User: Which surface of the target, a bacterial Rieske domain-containing protein, does this nanobody cover?

Target: MKWIKVADGEIPKTDGIRKIKIGGKHVCIIRHGDKLHATSVRCPHAGADLSGGWCEEERLICPYHRHAFSLETGRGDPGQGDYITVYPLEERAGEWFIGMKESWLGSLFKT

Starting binder: DVQLVESGGGLVQPGGSLRLSCAASESTFTSDPNAWYRQGPGEQRELVAVIFEGDKTHYADSVKGRFTISRDNAKNMVYLLMSNLRPEDTAVYYCNRAGLEPWGQGTQVTVSS

Predicted starting complex, target first:
């Protein structure tokens, strides 16, 4: 697990969704209530950009066909059969860090 | 290949109204959700409103009660009626197929006294 600092300007100050590029990936950074979440960007249904959606009831709502995903687990609502990635976030000394898999060791084993 | 062209932006005083229009090049528009997004100075694009099949809608909290999304499927048009405009509504407004590429050029709305 590689931990990367999220720049302060990339943390939403109010409820909302920001799309950022970090660790070679696009990621949604989400404020919903007084919690922060990090998810993958692409809705698995039709590839819509989840940063253009909204949150309700602790779920991220895709704007295309309203597929909904848990902000905690990334699992789709019952009956959807899909999921998105949720990345861990940690606050360390007033700064936020996102956890991502270390890809170069995985690269050596995969190829 | 769907092209979306936004129009109807302009300069308006606080409390004023504007109607934005979105023209689509193809009739497949009627089966997809249609949305308006906006991007303020130094901000990322944010959802304003979306209209789904059966004319169900969702609005961002910041515009709820002031903006109305609608469409005319016979004309391949989507509209955003904006009422009681505020300076914070100043942005480039885009119509879009609910978060799918491509994005149009947008239309500027400026709310200033």

Model: It covers loops bearing the target's Ala48, Asp49, Gly52, Pro63 and Tyr64, plus strand residues including Lys19, Trp54 and Arg66. Numbering is sequential along each chain, with no antibody scheme. All structures and binding effects here come from computation, not measurement.

User: In the first trial, might mutating the binder's lysine 56 to tyrosine be expected to impair binding?

Model: No; predicted binding is similar, so the starting design remains the reference, the best so far on which each trial builds. Tyrosine rests against target Arg66 and removes a positive charge beside it, without evident benefit.

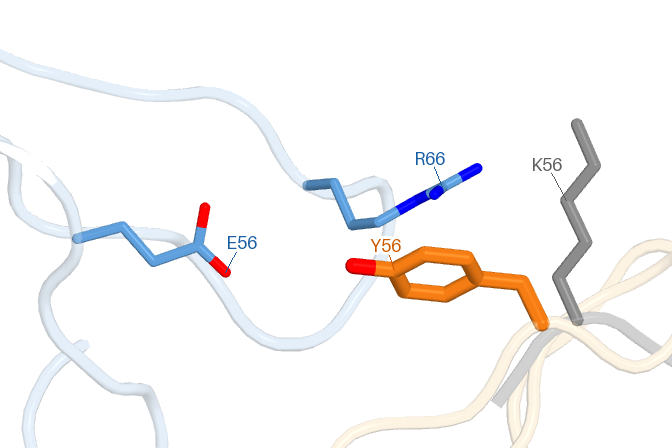
Lysine 56 to tyrosine near target Glu56 and Arg66, with the old side chain gray, the new orange and target residues blue. Here and below, any dashes link polar atoms that lie close in one sampled model; some don't hold up in repeat predictions, and the text doesn't count them.

User: How would you describe the impact of phenylalanine 52 to tyrosine with leucine 100 to proline?

Model: Negative, most likely. Tyr52 hydrogen-bonds to target Arg66, but proline gives up leucine's contacts with target Ala48 and Tyr64. The binder shifts, and its Asp32 and Tyr37 lose their hydrogen bonds to the target.

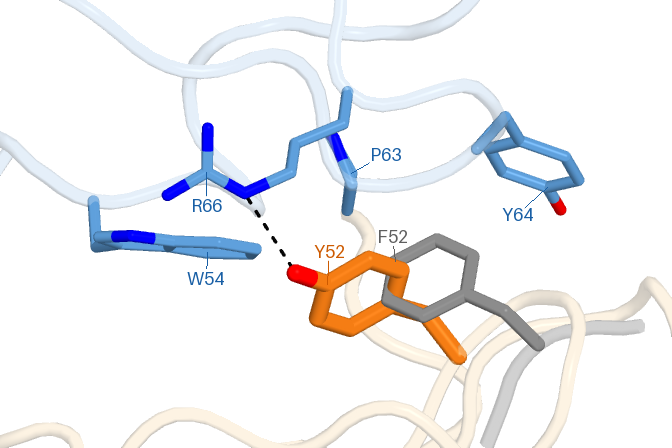
Phenylalanine 52 to tyrosine near target Trp54, Pro63 and Arg66.

User: What happens with phenylalanine 52 to aspartate and histidine 58 to methionine?

Model: Binding probably deteriorates sharply, and no reliable complex is predicted. Both original rings lie against target Trp54, so losing that aromatic contact may be responsible.

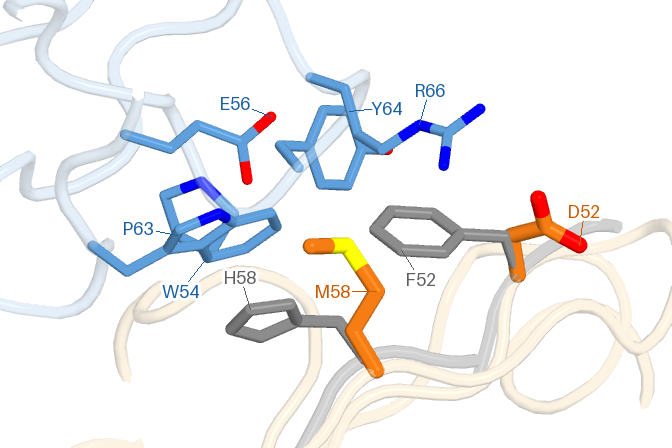
Phenylalanine 52 to aspartate and histidine 58 to methionine, overlaid on the reference pose near target Trp54.

User: Does phenylalanine 52 to tyrosine with leucine 100 to isoleucine weaken or strengthen the association?

Model: It is predicted to strengthen it, and this becomes the reference. Tyr52 loses contact with target Trp54 but hydrogen-bonds to the backbone of target Pro63, while Ile100 keeps leucine's partners. Neither mutation earns sole credit, though isoleucine clearly outperforms proline, plausibly by preserving hydrophobic packing.

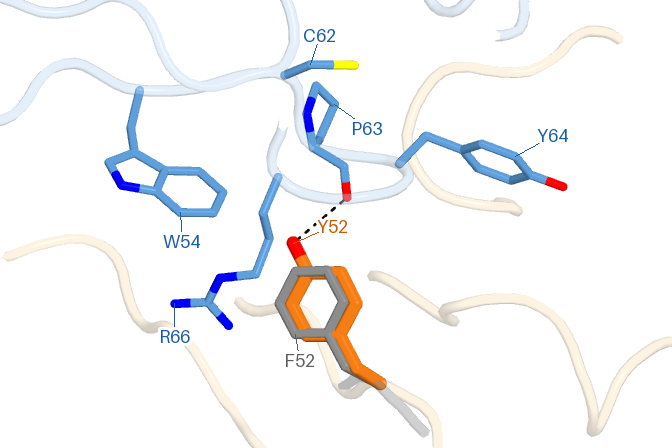
Phenylalanine 52 to tyrosine near target Pro63 and Arg66.

User: Might the lysine 56 to tryptophan variant bind more poorly?

Model: No; it should bind better, and it becomes the reference. Lysine puts a like charge near target Arg66, whereas tryptophan lies against both that arginine and target Trp54. The larger ring's reach may supply what tyrosine lacks here.

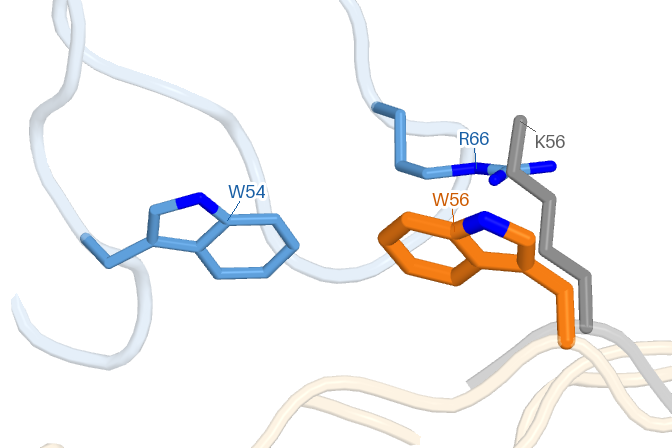
Lysine 56 to tryptophan near target Trp54 and Arg66.

User: What is the impact of tryptophan 56 to tyrosine with glycine 99 to threonine?

Model: Negligible, most likely, so the reference stands. Tyr56 keeps contact with target Arg66 but not Trp54. Thr99, like glycine, hydrogen-bonds to the target's Asp49 backbone, and adds packing against target Asp49 and Gly52. Loss and gain may cancel.

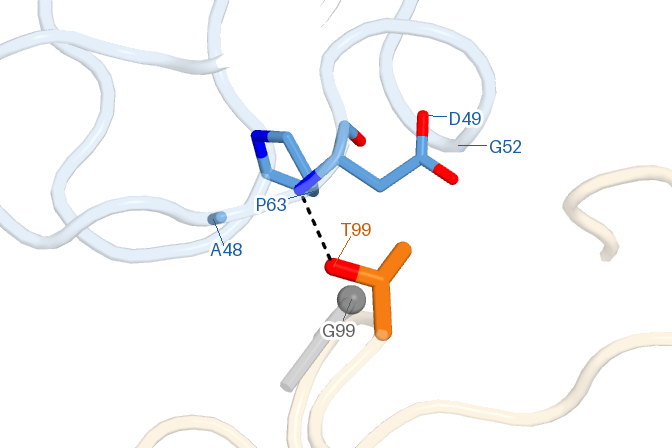
Glycine 99 to threonine near target Asp49 and Gly52.

User: What happens when the binder carries aspartate 32 to alanine, glycine 99 to arginine and isoleucine 100 to tryptophan?

Model: Binding probably falls steeply, and the binder's placement is uncertain. Alanine cannot reproduce aspartate's hydrogen bond to target Tyr64, and the two bulky replacements may crowd the target's loop around Asp49.

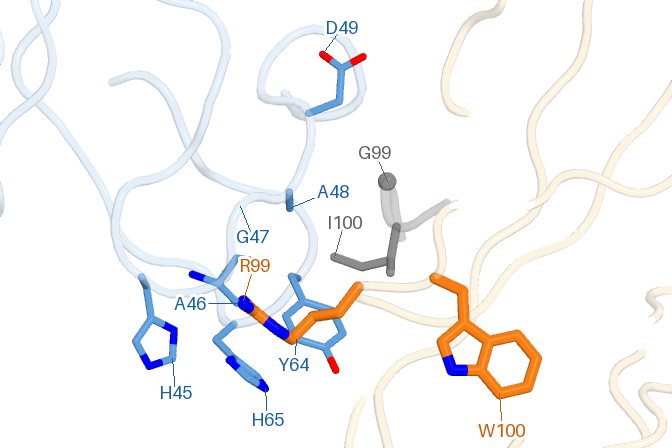
Glycine 99 to arginine and isoleucine 100 to tryptophan, overlaid on the reference pose near target Asp49 and Tyr64.

User: Does combining tryptophan 56 to tyrosine, glycine 99 to threonine and glutamate 101 to glycine weaken or strengthen binding?

Model: It should strengthen it, and all three enter the reference. Tyr56 again meets target Arg66, and Thr99 target Asp49. Since that pair alone is neutral, Gly101 appears to make the difference. Contacts do not explain why, as neither residue at 101 steadily touches the target.

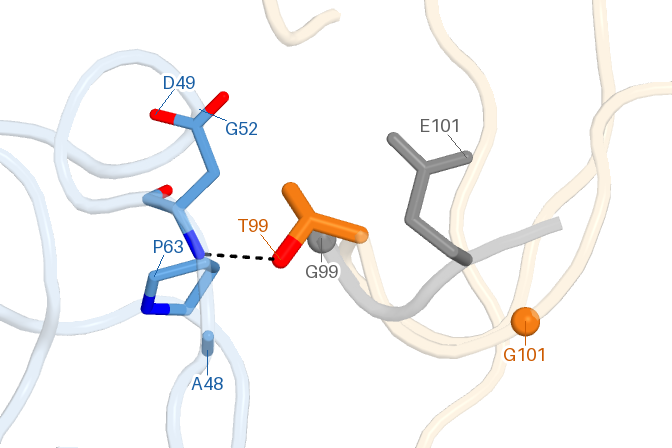
Glycine 99 to threonine and glutamate 101 to glycine, with target Asp49 and Gly52.

User: Might histidine 58 to arginine make binding poorer?

Model: Yes, much poorer binding is expected, with no dependable pose. Histidine sits against target Trp54, and a long, charged side chain may fit badly in place of that compact ring.

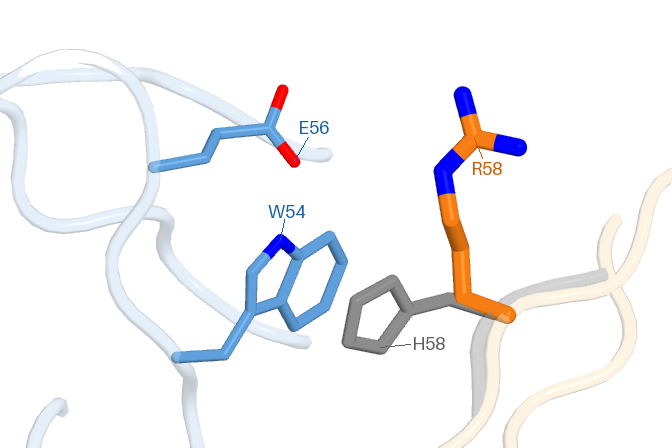
Histidine 58 to arginine, overlaid on the reference pose near target Trp54 and Glu56.

User: How would you describe the effect of serine 31 to threonine, aspartate 32 to asparagine and threonine 99 to tryptophan?

Model: Strongly negative, most likely. Thr31 loses a glancing contact with target His65, and Asn32 keeps the hydrogen bond to target Tyr64 but not the packing. Trp99 lies against target Asp49 and Gly52 without threonine's hydrogen bond, which may be a costly loss.

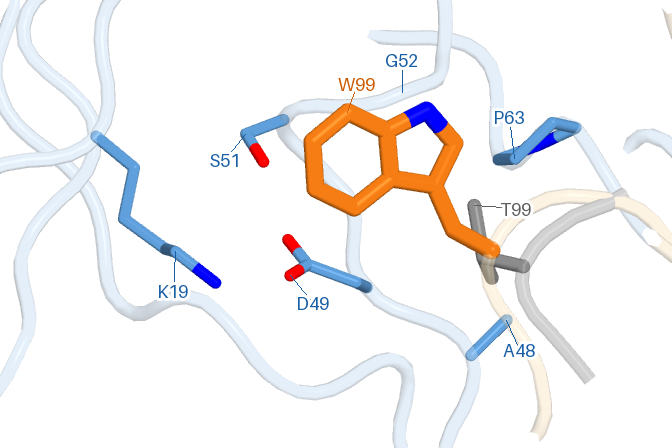
Threonine 99 to tryptophan near target Asp49 and Gly52.

User: What happens with aspartate 32 to isoleucine and histidine 58 to phenylalanine?

Model: Binding probably worsens greatly, leaving no trustworthy model of the complex. Isoleucine's side chain cannot hydrogen-bond to target Tyr64, and keeping a ring at binder position 58 does not rescue the pair.

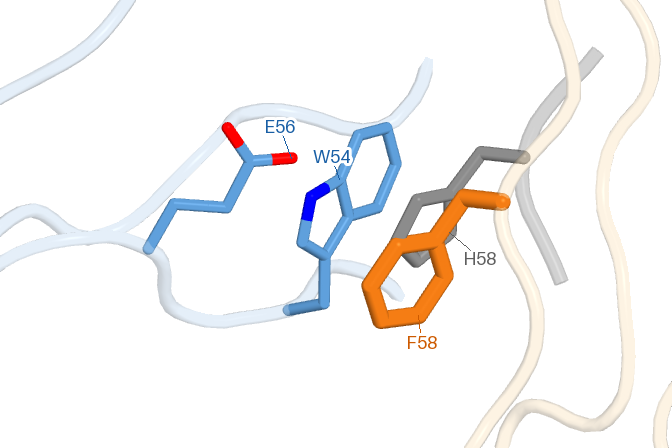
Histidine 58 to phenylalanine near target Trp54 and Glu56.

User: Do aspartate 32 to proline, tyrosine 52 to phenylalanine and threonine 99 to glycine weaken or strengthen the association?

Model: They are predicted to weaken it severely. Hydrogen bonds to target Tyr64, Pro63 and Asp49 all disappear, and new packing between binder Arg97 and target Tyr64 apparently cannot compensate.

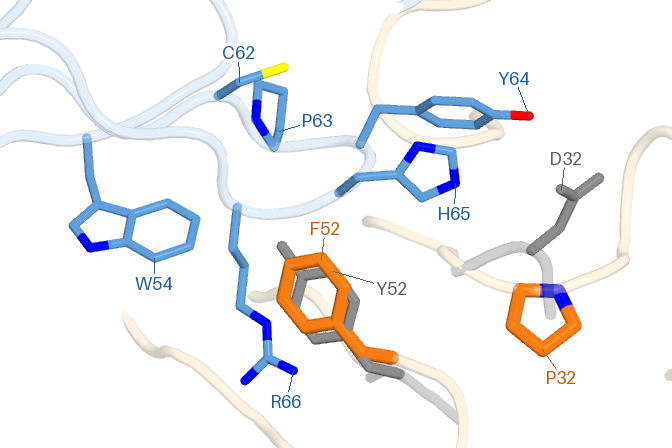
Tyrosine 52 to phenylalanine and aspartate 32 to proline near target Pro63 and Tyr64.

User: Might valine 50 to tryptophan, histidine 58 to tryptophan and threonine 99 to asparagine impair binding?

Model: Yes, far poorer binding is expected, and the new contacts are uncertain. Binder Val50 and His58 already touch target Trp54, so two tryptophans may overfill that space, though Asn99 could also contribute.

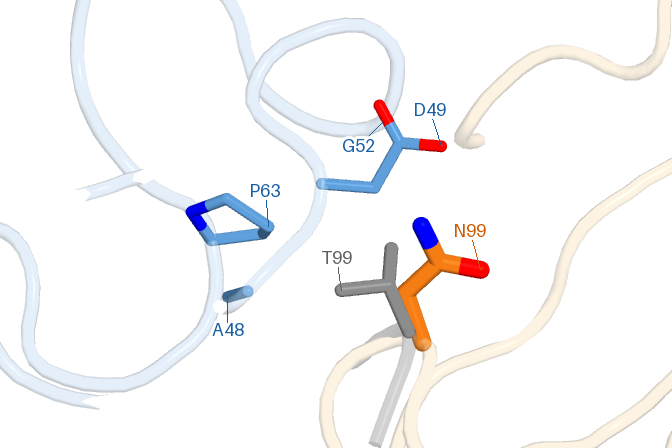
Threonine 99 to asparagine, overlaid on the reference pose near target Asp49.

User: What is the impact of histidine 58 to methionine, arginine 97 to leucine and threonine 99 to arginine?

Model: Very negative, most likely, with no convincing placement. Binder Arg97 only grazes target Tyr64, so disturbing the firmer contacts with target Trp54 and Asp49 seems the likelier cause.

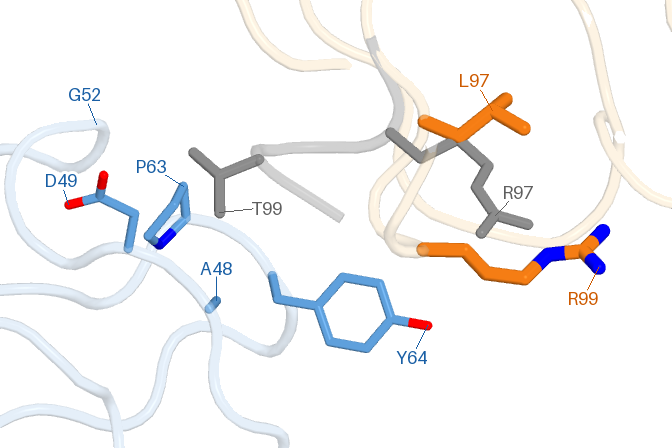
Threonine 99 to arginine and arginine 97 to leucine, overlaid on the reference pose near target Asp49 and Tyr64.

User: What happens with tyrosine 52 to glutamate alone?

Model: Binding probably deteriorates drastically, and the pose becomes unreliable. In the reference, tyrosine nestles against target Trp54, Pro63 and Arg66 and bonds to that proline's backbone. A negative charge apparently cannot replace the ring, even beside an arginine.

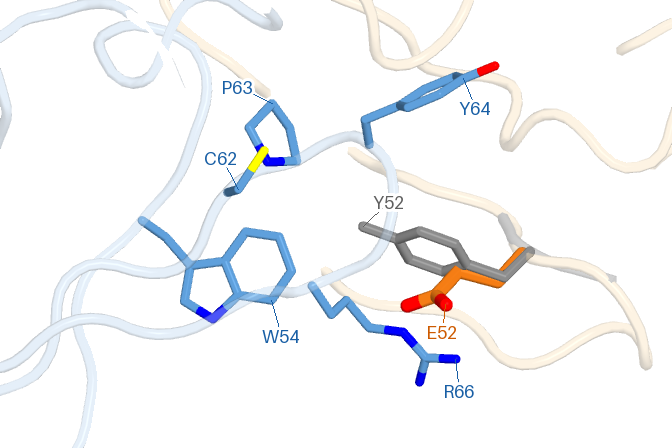
Tyrosine 52 to glutamate, overlaid on the reference pose near target Trp54, Pro63 and Arg66.

User: Do aspartate 32 to valine, histidine 58 to valine and threonine 99 to lysine weaken or strengthen binding?

Model: They should weaken it greatly, and no clear arrangement emerges. The partners of target Tyr64, Trp54 and Asp49 change together, so the blame cannot be divided.

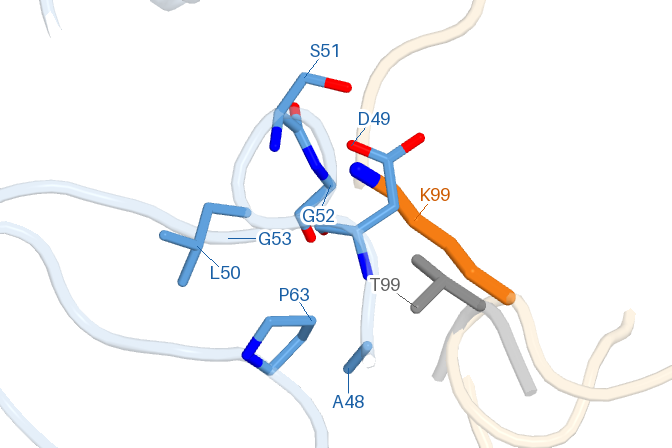
Threonine 99 to lysine, overlaid on the reference pose near target Asp49.

User: Might aspartate 32 to asparagine with tyrosine 56 to glutamine give poorer binding?

Model: No; binding should be similar, and the reference stays. Asn32 retains the hydrogen bond to target Tyr64, and Gln56 forms one to target Arg66, perhaps offsetting the packing both positions lose.

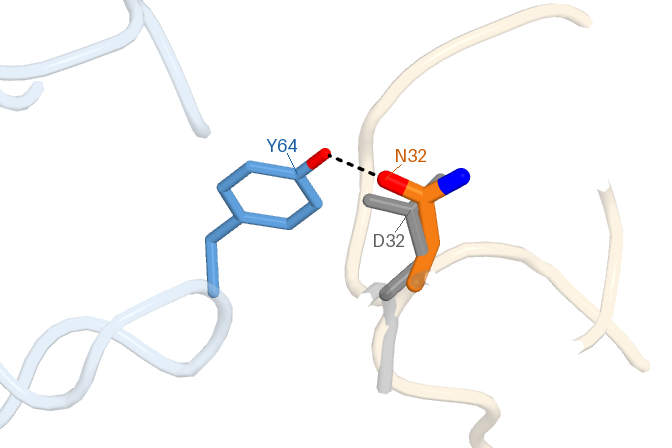
Aspartate 32 to asparagine near target Tyr64.

User: How would you describe the impact of tyrosine 56 to arginine with histidine 58 to arginine?

Model: Strongly negative, most likely, without a credible pose. Arginine at binder position 58 is already damaging alone, and the other may add repulsion from target Arg66.

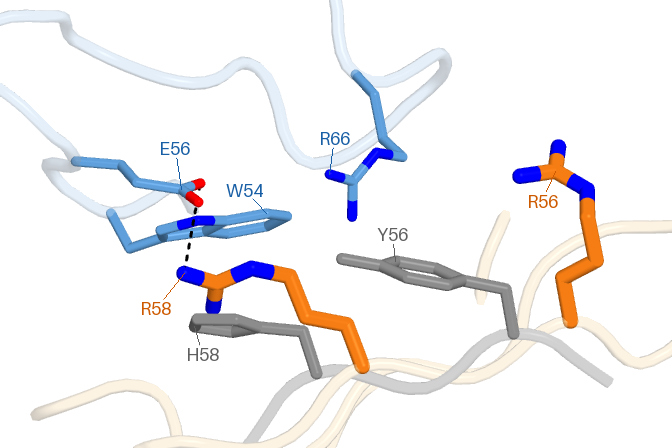
Histidine 58 to arginine and tyrosine 56 to arginine, overlaid on the reference pose near target Trp54 and Arg66.

User: Which design is best overall?

Model: The reference carrying Tyr52, Tyr56, Thr99, Ile100 and Gly101, which is predicted to bind far better than the starting design.

Final binder: DVQLVESGGGLVQPGGSLRLSCAASESTFTSDPNAWYRQGPGEQRELVAVIYEGDYTHYADSVKGRFTISRDNAKNMVYLLMSNLRPEDTAVYYCNRATIGPWGQGTQVTVSS

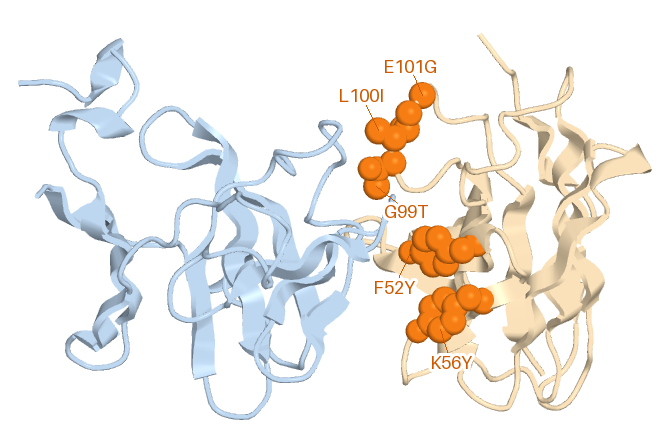
The final complex, with the target pale blue, the binder pale orange and mutated side chains as orange spheres.

User: What does this target want from a binder?

Model: The predictions favor close packing around target Trp54, supplied by binder Leu47, Val50, Tyr52 and His58. They also favor hydrogen bonds from binder Tyr37, Tyr52 and Thr99 to the target's backbone, and from aspartate, or perhaps asparagine, at binder position 32 to target Tyr64.

Elsewhere on the binder, they favor an aliphatic side chain such as isoleucine at 100, against target Ala48 and Tyr64, and glycine at 101 for unclear reasons. Position 56 is more permissive, accepting tryptophan, tyrosine or glutamine beside target Arg66.

They argue against acidic residues at binder position 52, proline at 100 and arginine at 58. Other His58 replacements, nonpolar residues at 32 and bulky ones at 99 also look risky, though that evidence comes only from combined mutations.